# Mutating a helical minibinder against a bacterial DUF1488 protein

The target was a small bacterial protein containing a DUF1488 domain. Its site combined an N-terminal loop, rich in hydrophobic side chains and exposed backbone, with a helix face carrying a phenylalanine and a cluster of acidic residues.

Target sequence: MNQGILFPELADWQAHEQRIHFPAQQMGALVDCYISRRRLEKMTGLSLAREEDILRAFESVRFDIEDIAEKLIEEQEFAEDGAIYL

Starting 92-residue minibinder: MTTLEKIKAALEKALKASDEELAKLFVQLYLLMRRGYREAKERGSALGKAFFQAALTEMSKYVPTAEEYLPEVRELVREIAEAFGRYLAAIQ

Computed backbone of the complex, before any changes:
Amino acid sequence: MNQGILFPELADWQAHEQRIHFPAQQMGALVDCYISRRRLEKMTGLSLAREEDILRAFESVRFDIEDIAEKLIEEQEFAEDGAIYL
Amino acid sequence: MTTLEKIKAALEKALKASDEELAKLFVQLYLLMRRGYREAKERGSALGKAFFQAALTEMSKYVPTAEEYLPEVRELVREIAEAFGRYLAAIQ
């Protein structure tokens, strides 16, 4: 039985919410994860406006972001909607 | 066993794996690579971070669907094994 947390390559920008959505899988179940543009700017030191630049910046620090999300999932820090907000 | 010893063993197994086992071993290897990344980050190893990040970038393309892309997964495992050997040599 695979008990780890998987992070597929998928990500999308949600312009109205100003965040990136990326999925995780825990024990086969989908967990929605979100990171705000502002947190992404803080992590990368960049000023981000265009979707293409936002996604590129996300990919540049993706594994650090995923480590944070993994810890939150393992600590069961799910929001009321079942999602992880970084 | 250390994480690097586990990775070496997992790579050796995956290189010899049947199609039926390859996808499962690939996911196990992915999880070990994530642990390797965390450990390299914790000890401040730029070389380790670079190796694990490159491997994870390619591997994430096939999780959880590795069984649908077995030829690509086999080629990636070979590439990772070669890069891992160079990484091990560089840190000795």
């Amino acid at each position: 039985m695979n008990q780890g947390i998987l992070f597929p390559e998928l990500a999308d920008w949600q312009a109205h919410e100003q965040r990136i959505h990326f999925p995780a899988q825990q024990m086969g179940a989908l967990v929605d994860c979100y990171i705000s543009r502002r947190r992404l700017e803080k992590m990368t030191g960049l000023s981000l406006a265009r979707e293409e630049d936002i996604l590129r910046a996300f990919e540049s620090v993706r594994f650090d972001i995923e480590d944070i999300a993994e810890k939150l999932i393992e600590e069961q820090e799910f929001a009321e909607d079942g999602a992880i907000y970084l | 066993m250390t994480t690097l010893e586990k990775i070496k063993a997992a790579l050796e197994k995956a290189l010899k794996a049947s199609d039926e086992e390859l996808a499962k071993l690939f996911v196990q290897l992915y999880l070990l690579m994530r642990r390797g990344y965390r450990e390299a980050k914790e000890r401040g190893s730029a070389l380790g971070k670079a190796f694990f990040q490159a491997a994870l970038t390619e591997m994430s393309k096939y999780v959880p669907t590795a069984e649908e892309y077995l030829p690509e997964v086999r080629e990636l495992v070979r590439e990772i094994a070669e890069a891992f050997g160079r990484y091990l040599a560089a840190i000795q």

All structures and binding effects described here were computed; none were measured.

The site ran along target loop residues Met1 to Glu9 and helix residues Phe63, Asp64, Glu66, Asp67 and Glu70, with Gln25 contributed by a strand. The binder met it with helices 2 and 3 and the loop after helix 3. Each trial was built on and compared with the template, meaning the best design so far.

## Trial 1: Y30L/L31Q

Predicted affinity decreased sharply with Y30L/L31Q in binder helix 2. In the template, Tyr30 rested against target Leu6 and hydrogen-bonded to the backbone of target Phe7, while Leu31 covered target Gly4. The variant could not be placed reliably. Leucine cannot supply that hydrogen bond and glutamine makes a hydrophobic contact polar, so either mutation could have been responsible.

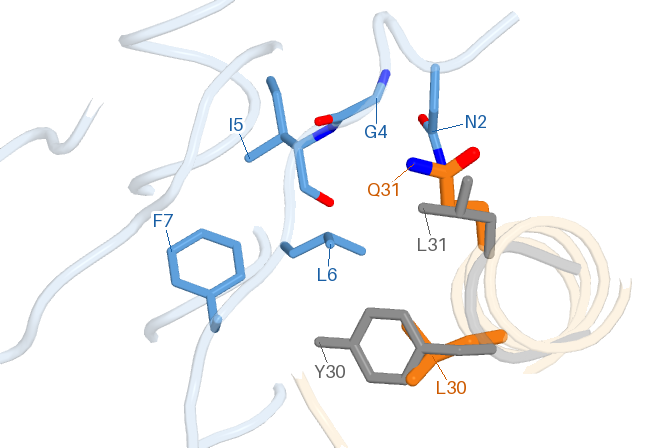
Y30L/L31Q near target Gly4, Leu6 and Phe7, with old side chains in gray, new ones in orange and target residues in blue. Each close-up shows one of several predicted models, with close polar atoms joined by dashes; a bond that most other predictions lack is treated as absent in the text.

## Trial 2: R34H

R34H, in helix 2, lowered predicted affinity. Binder Arg34 had spanned both halves of the site, lying against target Phe7 and forming salt bridges with Glu66, Asp67 and Glu70. Histidine is shorter and mostly neutral, so it probably served this acidic cluster poorly, although the variant's binding geometry was uncertain.

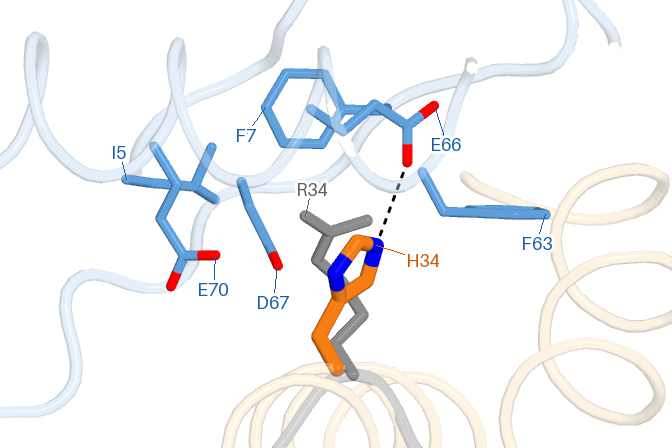
R34H beside target Phe7, Glu66, Asp67 and Glu70.

## Trial 3: R34M

At the same position, R34M was expected to hurt binding badly. No dependable arrangement of the complex emerged. Methionine keeps a long, flexible chain but cannot form salt bridges, which suggests that hydrophobic contact with target Phe7 could not substitute for arginine's charged tip.

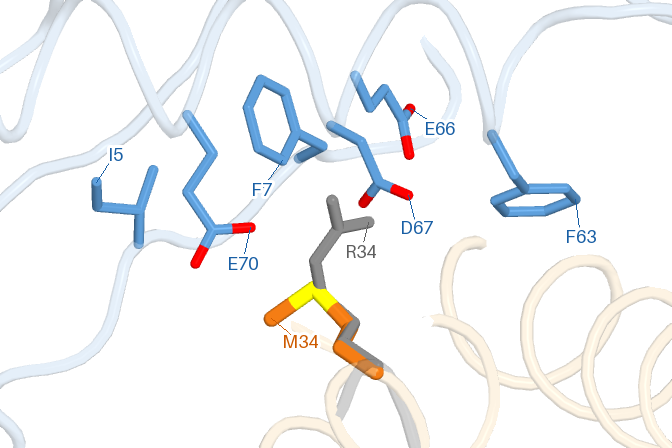
R34M, overlaid on the template's pose, with target Phe7, Glu66, Asp67 and Glu70.

## Trial 4: R38M

One turn further along helix 2, R38M gave much lower predicted affinity. Binder Arg38 had formed a salt bridge with target Glu70, whereas the methionine's contacts could not be established. Removing a positive charge opposite such an acidic surface is a plausible cause.

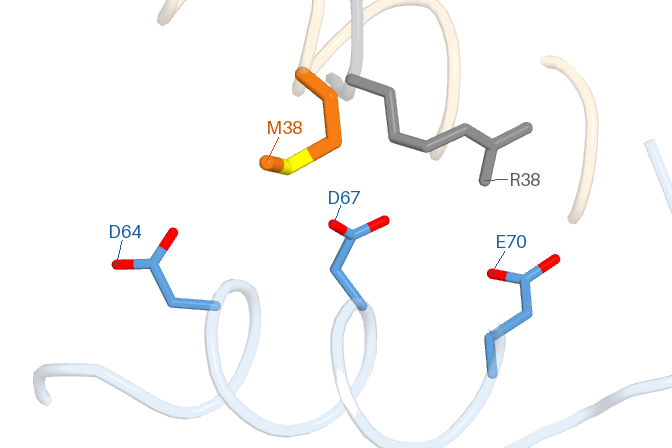
R38M with target Asp64, Asp67 and Glu70.

## Trial 5: S60R

With S60R in helix 3, predicted affinity decreased. Binder Ser60 had made a backbone-to-backbone hydrogen bond with target Glu9. Arginine could in principle keep that bond, but its bulk may have hindered the close approach required. The modelled complex was too uncertain to confirm this.

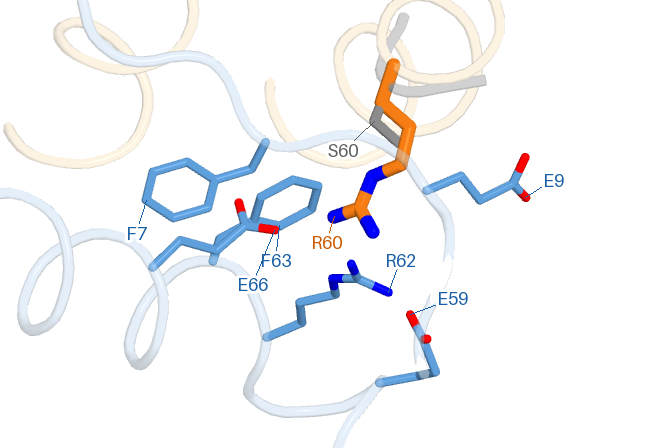
S60R among target Phe7, Glu9, Arg62, Phe63 and Glu66.

## Trial 6: K61A

The helix 3 mutation K61A caused a large decrease in predicted affinity. Binder Lys61 had lain along target Glu9, and the alanine variant had no clear placement. Although no salt bridge had been modelled there, truncation probably sacrificed both contact surface and a favorable nearby charge.

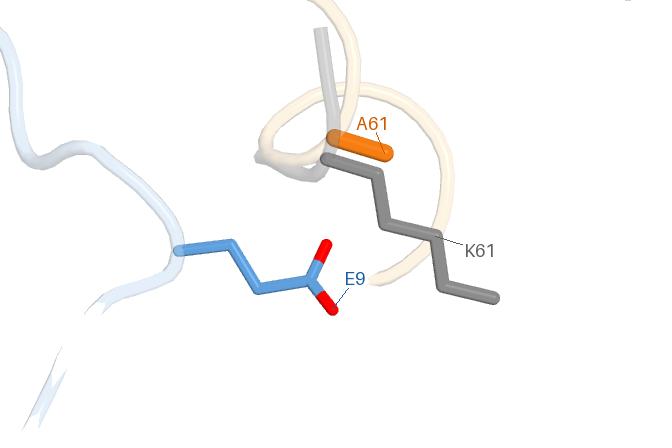
K61A next to target Glu9.

## Trial 7: V27L/S60N

Predicted affinity was lower for V27L/S60N, which altered helices 2 and 3. Binder Val27 had only grazed target Leu6, while Ser60 held the backbone of target Glu9. Both replacements were larger and might have crowded the target loop, but without a trustworthy pose or separate variants, neither could be blamed. The starting design remained the template.

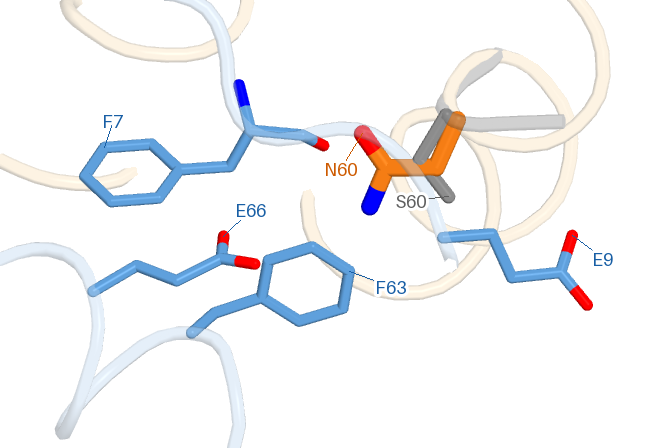
S60N, superimposed on the template's pose, near target Phe7, Glu9, Phe63 and Glu66.

## Trial 8: K41R

K41R, in helix 2, greatly increased predicted affinity, and this variant became the template. Binder Lys41 had formed a salt bridge with target Asp64, whereas Arg41 engaged both Asp64 and Asp67. Binder Tyr37 also settled against target Asp64. Since the charge was unchanged, the benefit probably came from geometry: arginine's broad guanidinium group can donate hydrogen bonds to neighboring carboxylates in several directions.

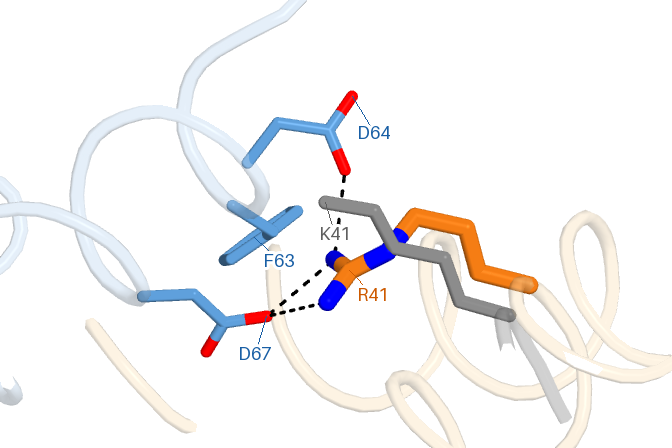
K41R with target Phe63, Asp64 and Asp67.

## Trial 9: K61A

On the Arg41 template, K61A again left predicted affinity much lower. This time the contacts were interpretable, and Ala61 scarcely reached target Glu9. Packing was also lost between binder Tyr37 and target Asp64, and between binder Pro64 and target Gln25. The long lysine may therefore have helped seat the wider interface.

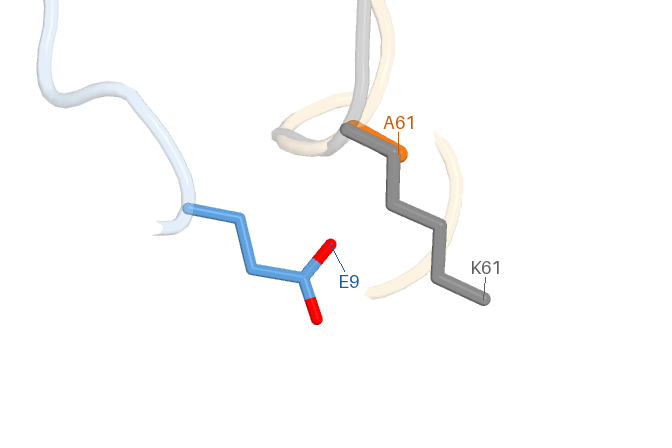
K61A opposite target Glu9.

## Trial 10: L56M

A steep decrease in predicted affinity followed L56M in helix 3. Both leucine and methionine contacted target Phe63, but binder Tyr37 no longer pressed against target Asp64. Branched leucine may have fitted the aromatic ring better than flexible methionine, though these modest contact changes do not explain the size of the effect.

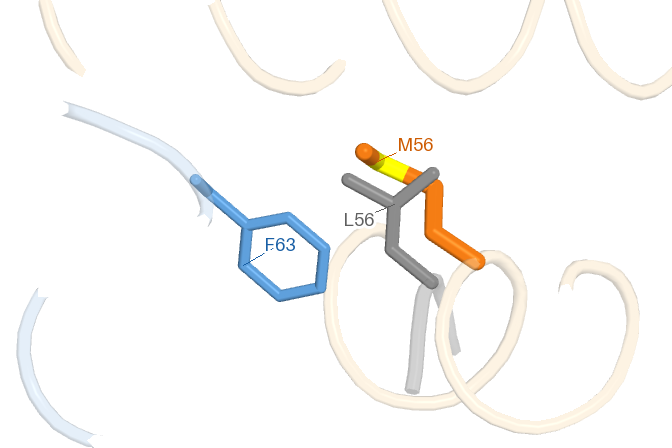
L56M beside target Phe63.

## Trial 11: P64T

P64T, in the loop after helix 3, was expected to help considerably and joined K41R in the template. Binder Pro64 had touched target Pro8 and Gln25, and Thr64 kept these contacts while adding Leu6. Elsewhere, binder Arg34 gained a hydrogen bond to the backbone of target Ile5 and lost its salt bridge with Glu66. Releasing proline's backbone constraint may have let the binder fit the target loop more closely.

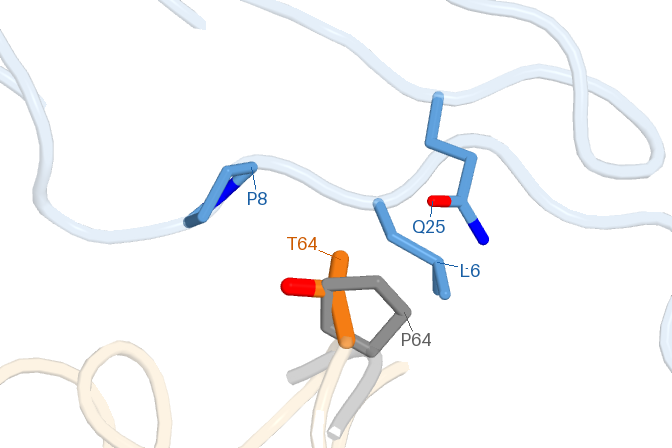
P64T with target Leu6, Pro8 and Gln25.

## Trial 12: R41L/L56F

Combining changes in helices 2 and 3, R41L/L56F decreased predicted affinity severely. The complex could not be modelled with confidence. Leucine could not replace the salt bridges from binder Arg41 to target Asp64 and Asp67, and phenylalanine may have been too bulky where binder Leu56 had met target Phe63. Their individual shares of the loss were unresolved.

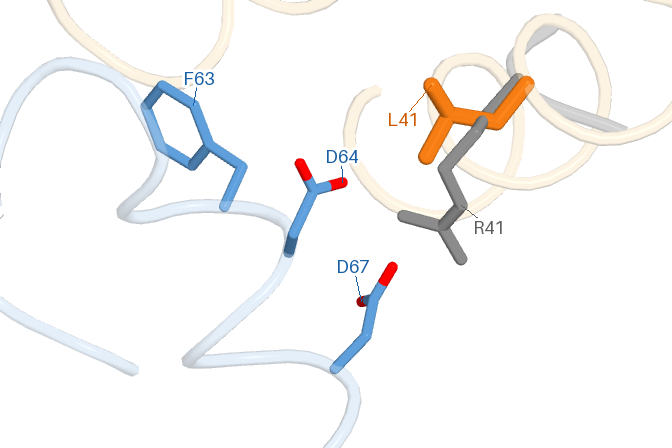
R41L, overlaid on the template's pose, with target Phe63, Asp64 and Asp67.

## Trial 13: K24S/Q53A

Predicted affinity was higher with K24S/Q53A, and both mutations were carried forward. In helix 2, binder Lys24 had brushed target Asn2, while Ser24 made similarly faint contact with Met1. In helix 3, Ala53 sat against target Phe63, as Gln53 had. A small, nonpolar, helix-favoring residue might suit that spot, but the contacts offered no clear explanation and neither mutation was tested alone.

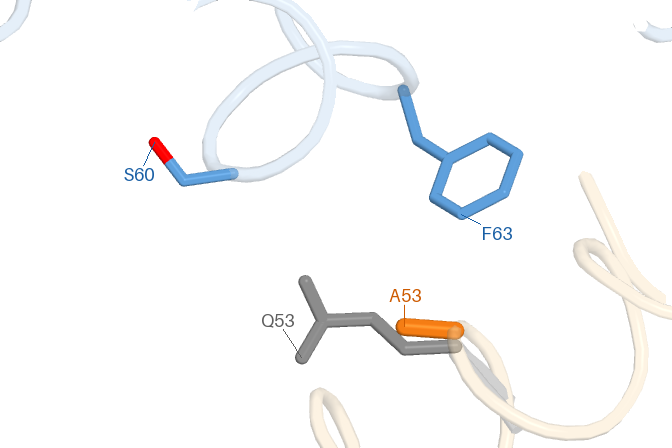
Q53A near the target's Ser60 and Phe63.

## Trial 14: R43A

R43A, in helix 2, left predicted affinity essentially unchanged, so the template kept its arginine. Neither side chain made lasting contact with the target. Binder Arg34 regained its salt bridge with target Glu66, without evident benefit. Positive charge apparently mattered mainly where it faced the acidic residues.

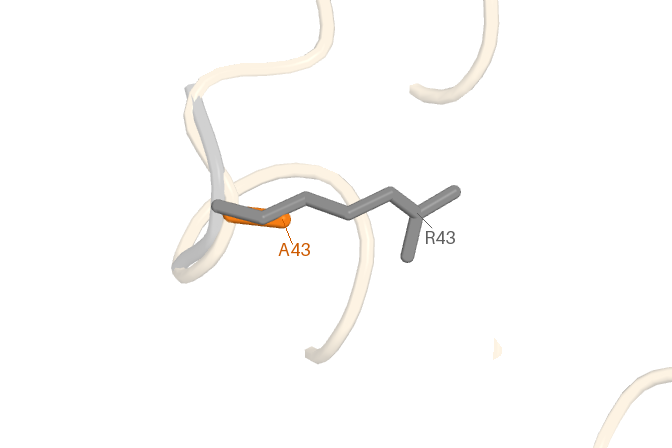
R43A, with no target residue close enough to be drawn.

## Trial 15: R34M

Repeated on the current template, R34M strongly decreased predicted affinity. Binder Arg34 had been hydrogen-bonding to the backbone of target Ile5, contacting Phe7 and pairing with Asp67 and Glu70. The methionine variant again lacked a reliable binding mode, suggesting that the gains elsewhere had not made these polar interactions dispensable.

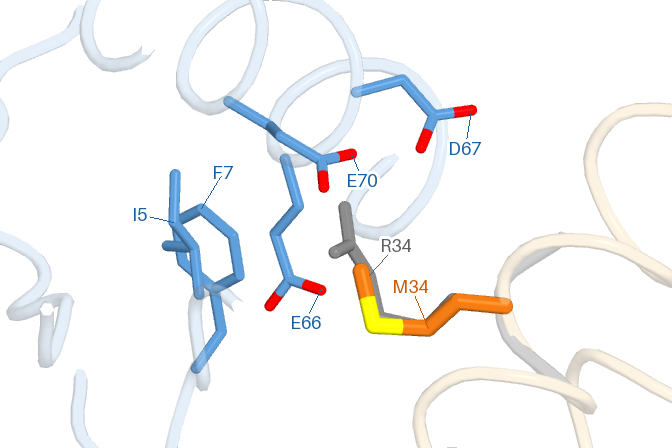
R34M, placed on the template's pose, among target Ile5, Phe7, Asp67 and Glu70.

## Trial 16: S60L

S60L, in helix 3, was expected to hurt substantially. Binder Ser60 had nestled against target Pro8 and Glu9 and bonded to the Glu9 backbone. Leu60 touched target Glu9, Arg62 and Phe63 but lacked that bond. Binder Tyr30 lost its hydrogen bond to target Phe7, Arg34 its packing with the same residue, and Lys61 its contact with target Glu9, although Arg34 recovered target Glu66. The larger side chain seems to have wedged the binder away from the loop.

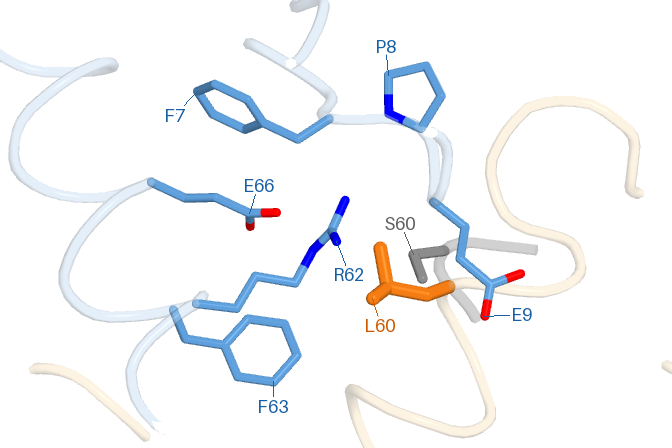
S60L amid target Phe7, Pro8, Glu9, Arg62 and Phe63.

## Trial 17: R41K

The helix 2 reversion R41K lowered predicted affinity. Here lysine bridged both target Asp64 and Asp67, just as arginine had, and binder Arg34 regained target Glu66. The identity of the partners therefore did not explain the preference for arginine, which may instead reflect better hydrogen-bond geometry.

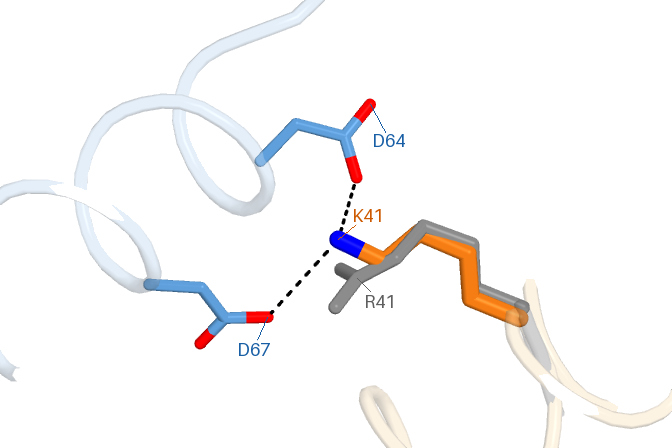
R41K facing target Asp64 and Asp67.

## Trial 18: Y37M

Predicted affinity was far lower after Y37M in helix 2. Binder Tyr37 had lain against target Phe63 and Asp64 and hydrogen-bonded to the latter. Met37 retained only the Phe63 contact, and a restored bridge from binder Arg34 to target Glu66 did not compensate. Tyrosine probably suited this boundary because its ring met the aromatic neighbor while its hydroxyl served the acidic one.

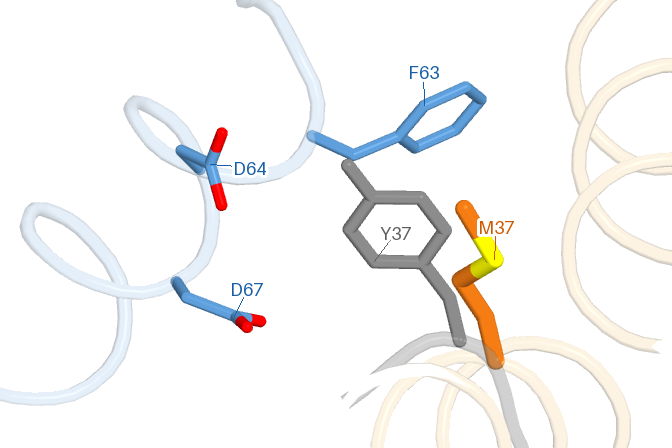
Y37M beside target Phe63, Asp64 and Asp67.

## The best design and what the target favors

The best design came from trial 13 and carried K24S/K41R/Q53A/P64T. Its predicted affinity was far higher than the starting design's, and its interface was modelled with confidence.

Final sequence: MTTLEKIKAALEKALKASDEELASLFVQLYLLMRRGYREARERGSALGKAFFAAALTEMSKYVTTAEEYLPEVRELVREIAEAFGRYLAAIQ

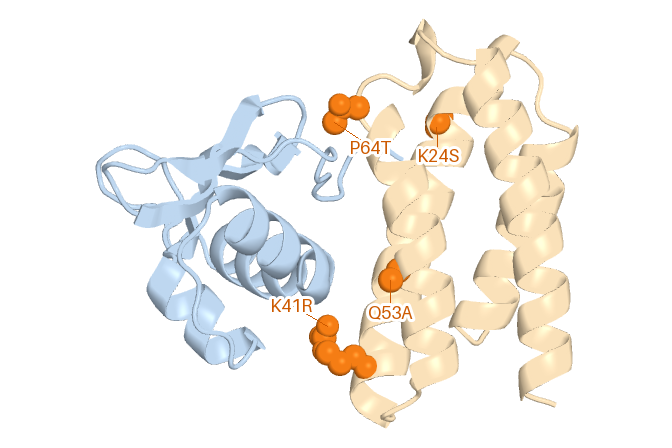
The whole final complex, with the target in pale blue, the binder in pale orange and side chains that differ from the start as orange spheres.

Against the target's acidic helix, the predictions favored arginine at binder positions 34 and 41, with tyrosine at 37. They also favored Arg38 over methionine in the starting design, although it was not among the final contacts. Around target Phe63, binder Leu56 was preferred to methionine, and Ala53 did well when introduced together with Ser24.

Along the target loop, the predictions favored a small serine at binder position 60, a long lysine at 61 and threonine over proline at 64. Binder Val27, Tyr30, Leu31 and Val63 gave target Leu6 a hydrophobic surround, though they were not tested individually, while Tyr30, Arg34 and Ser60 hydrogen-bonded to the loop's backbone.

The predictions argued against neutralizing the arginines facing the acidic cluster, enlarging binder position 60, shortening position 61, or trading the ring and hydroxyl of binder Tyr37 for a purely hydrophobic chain.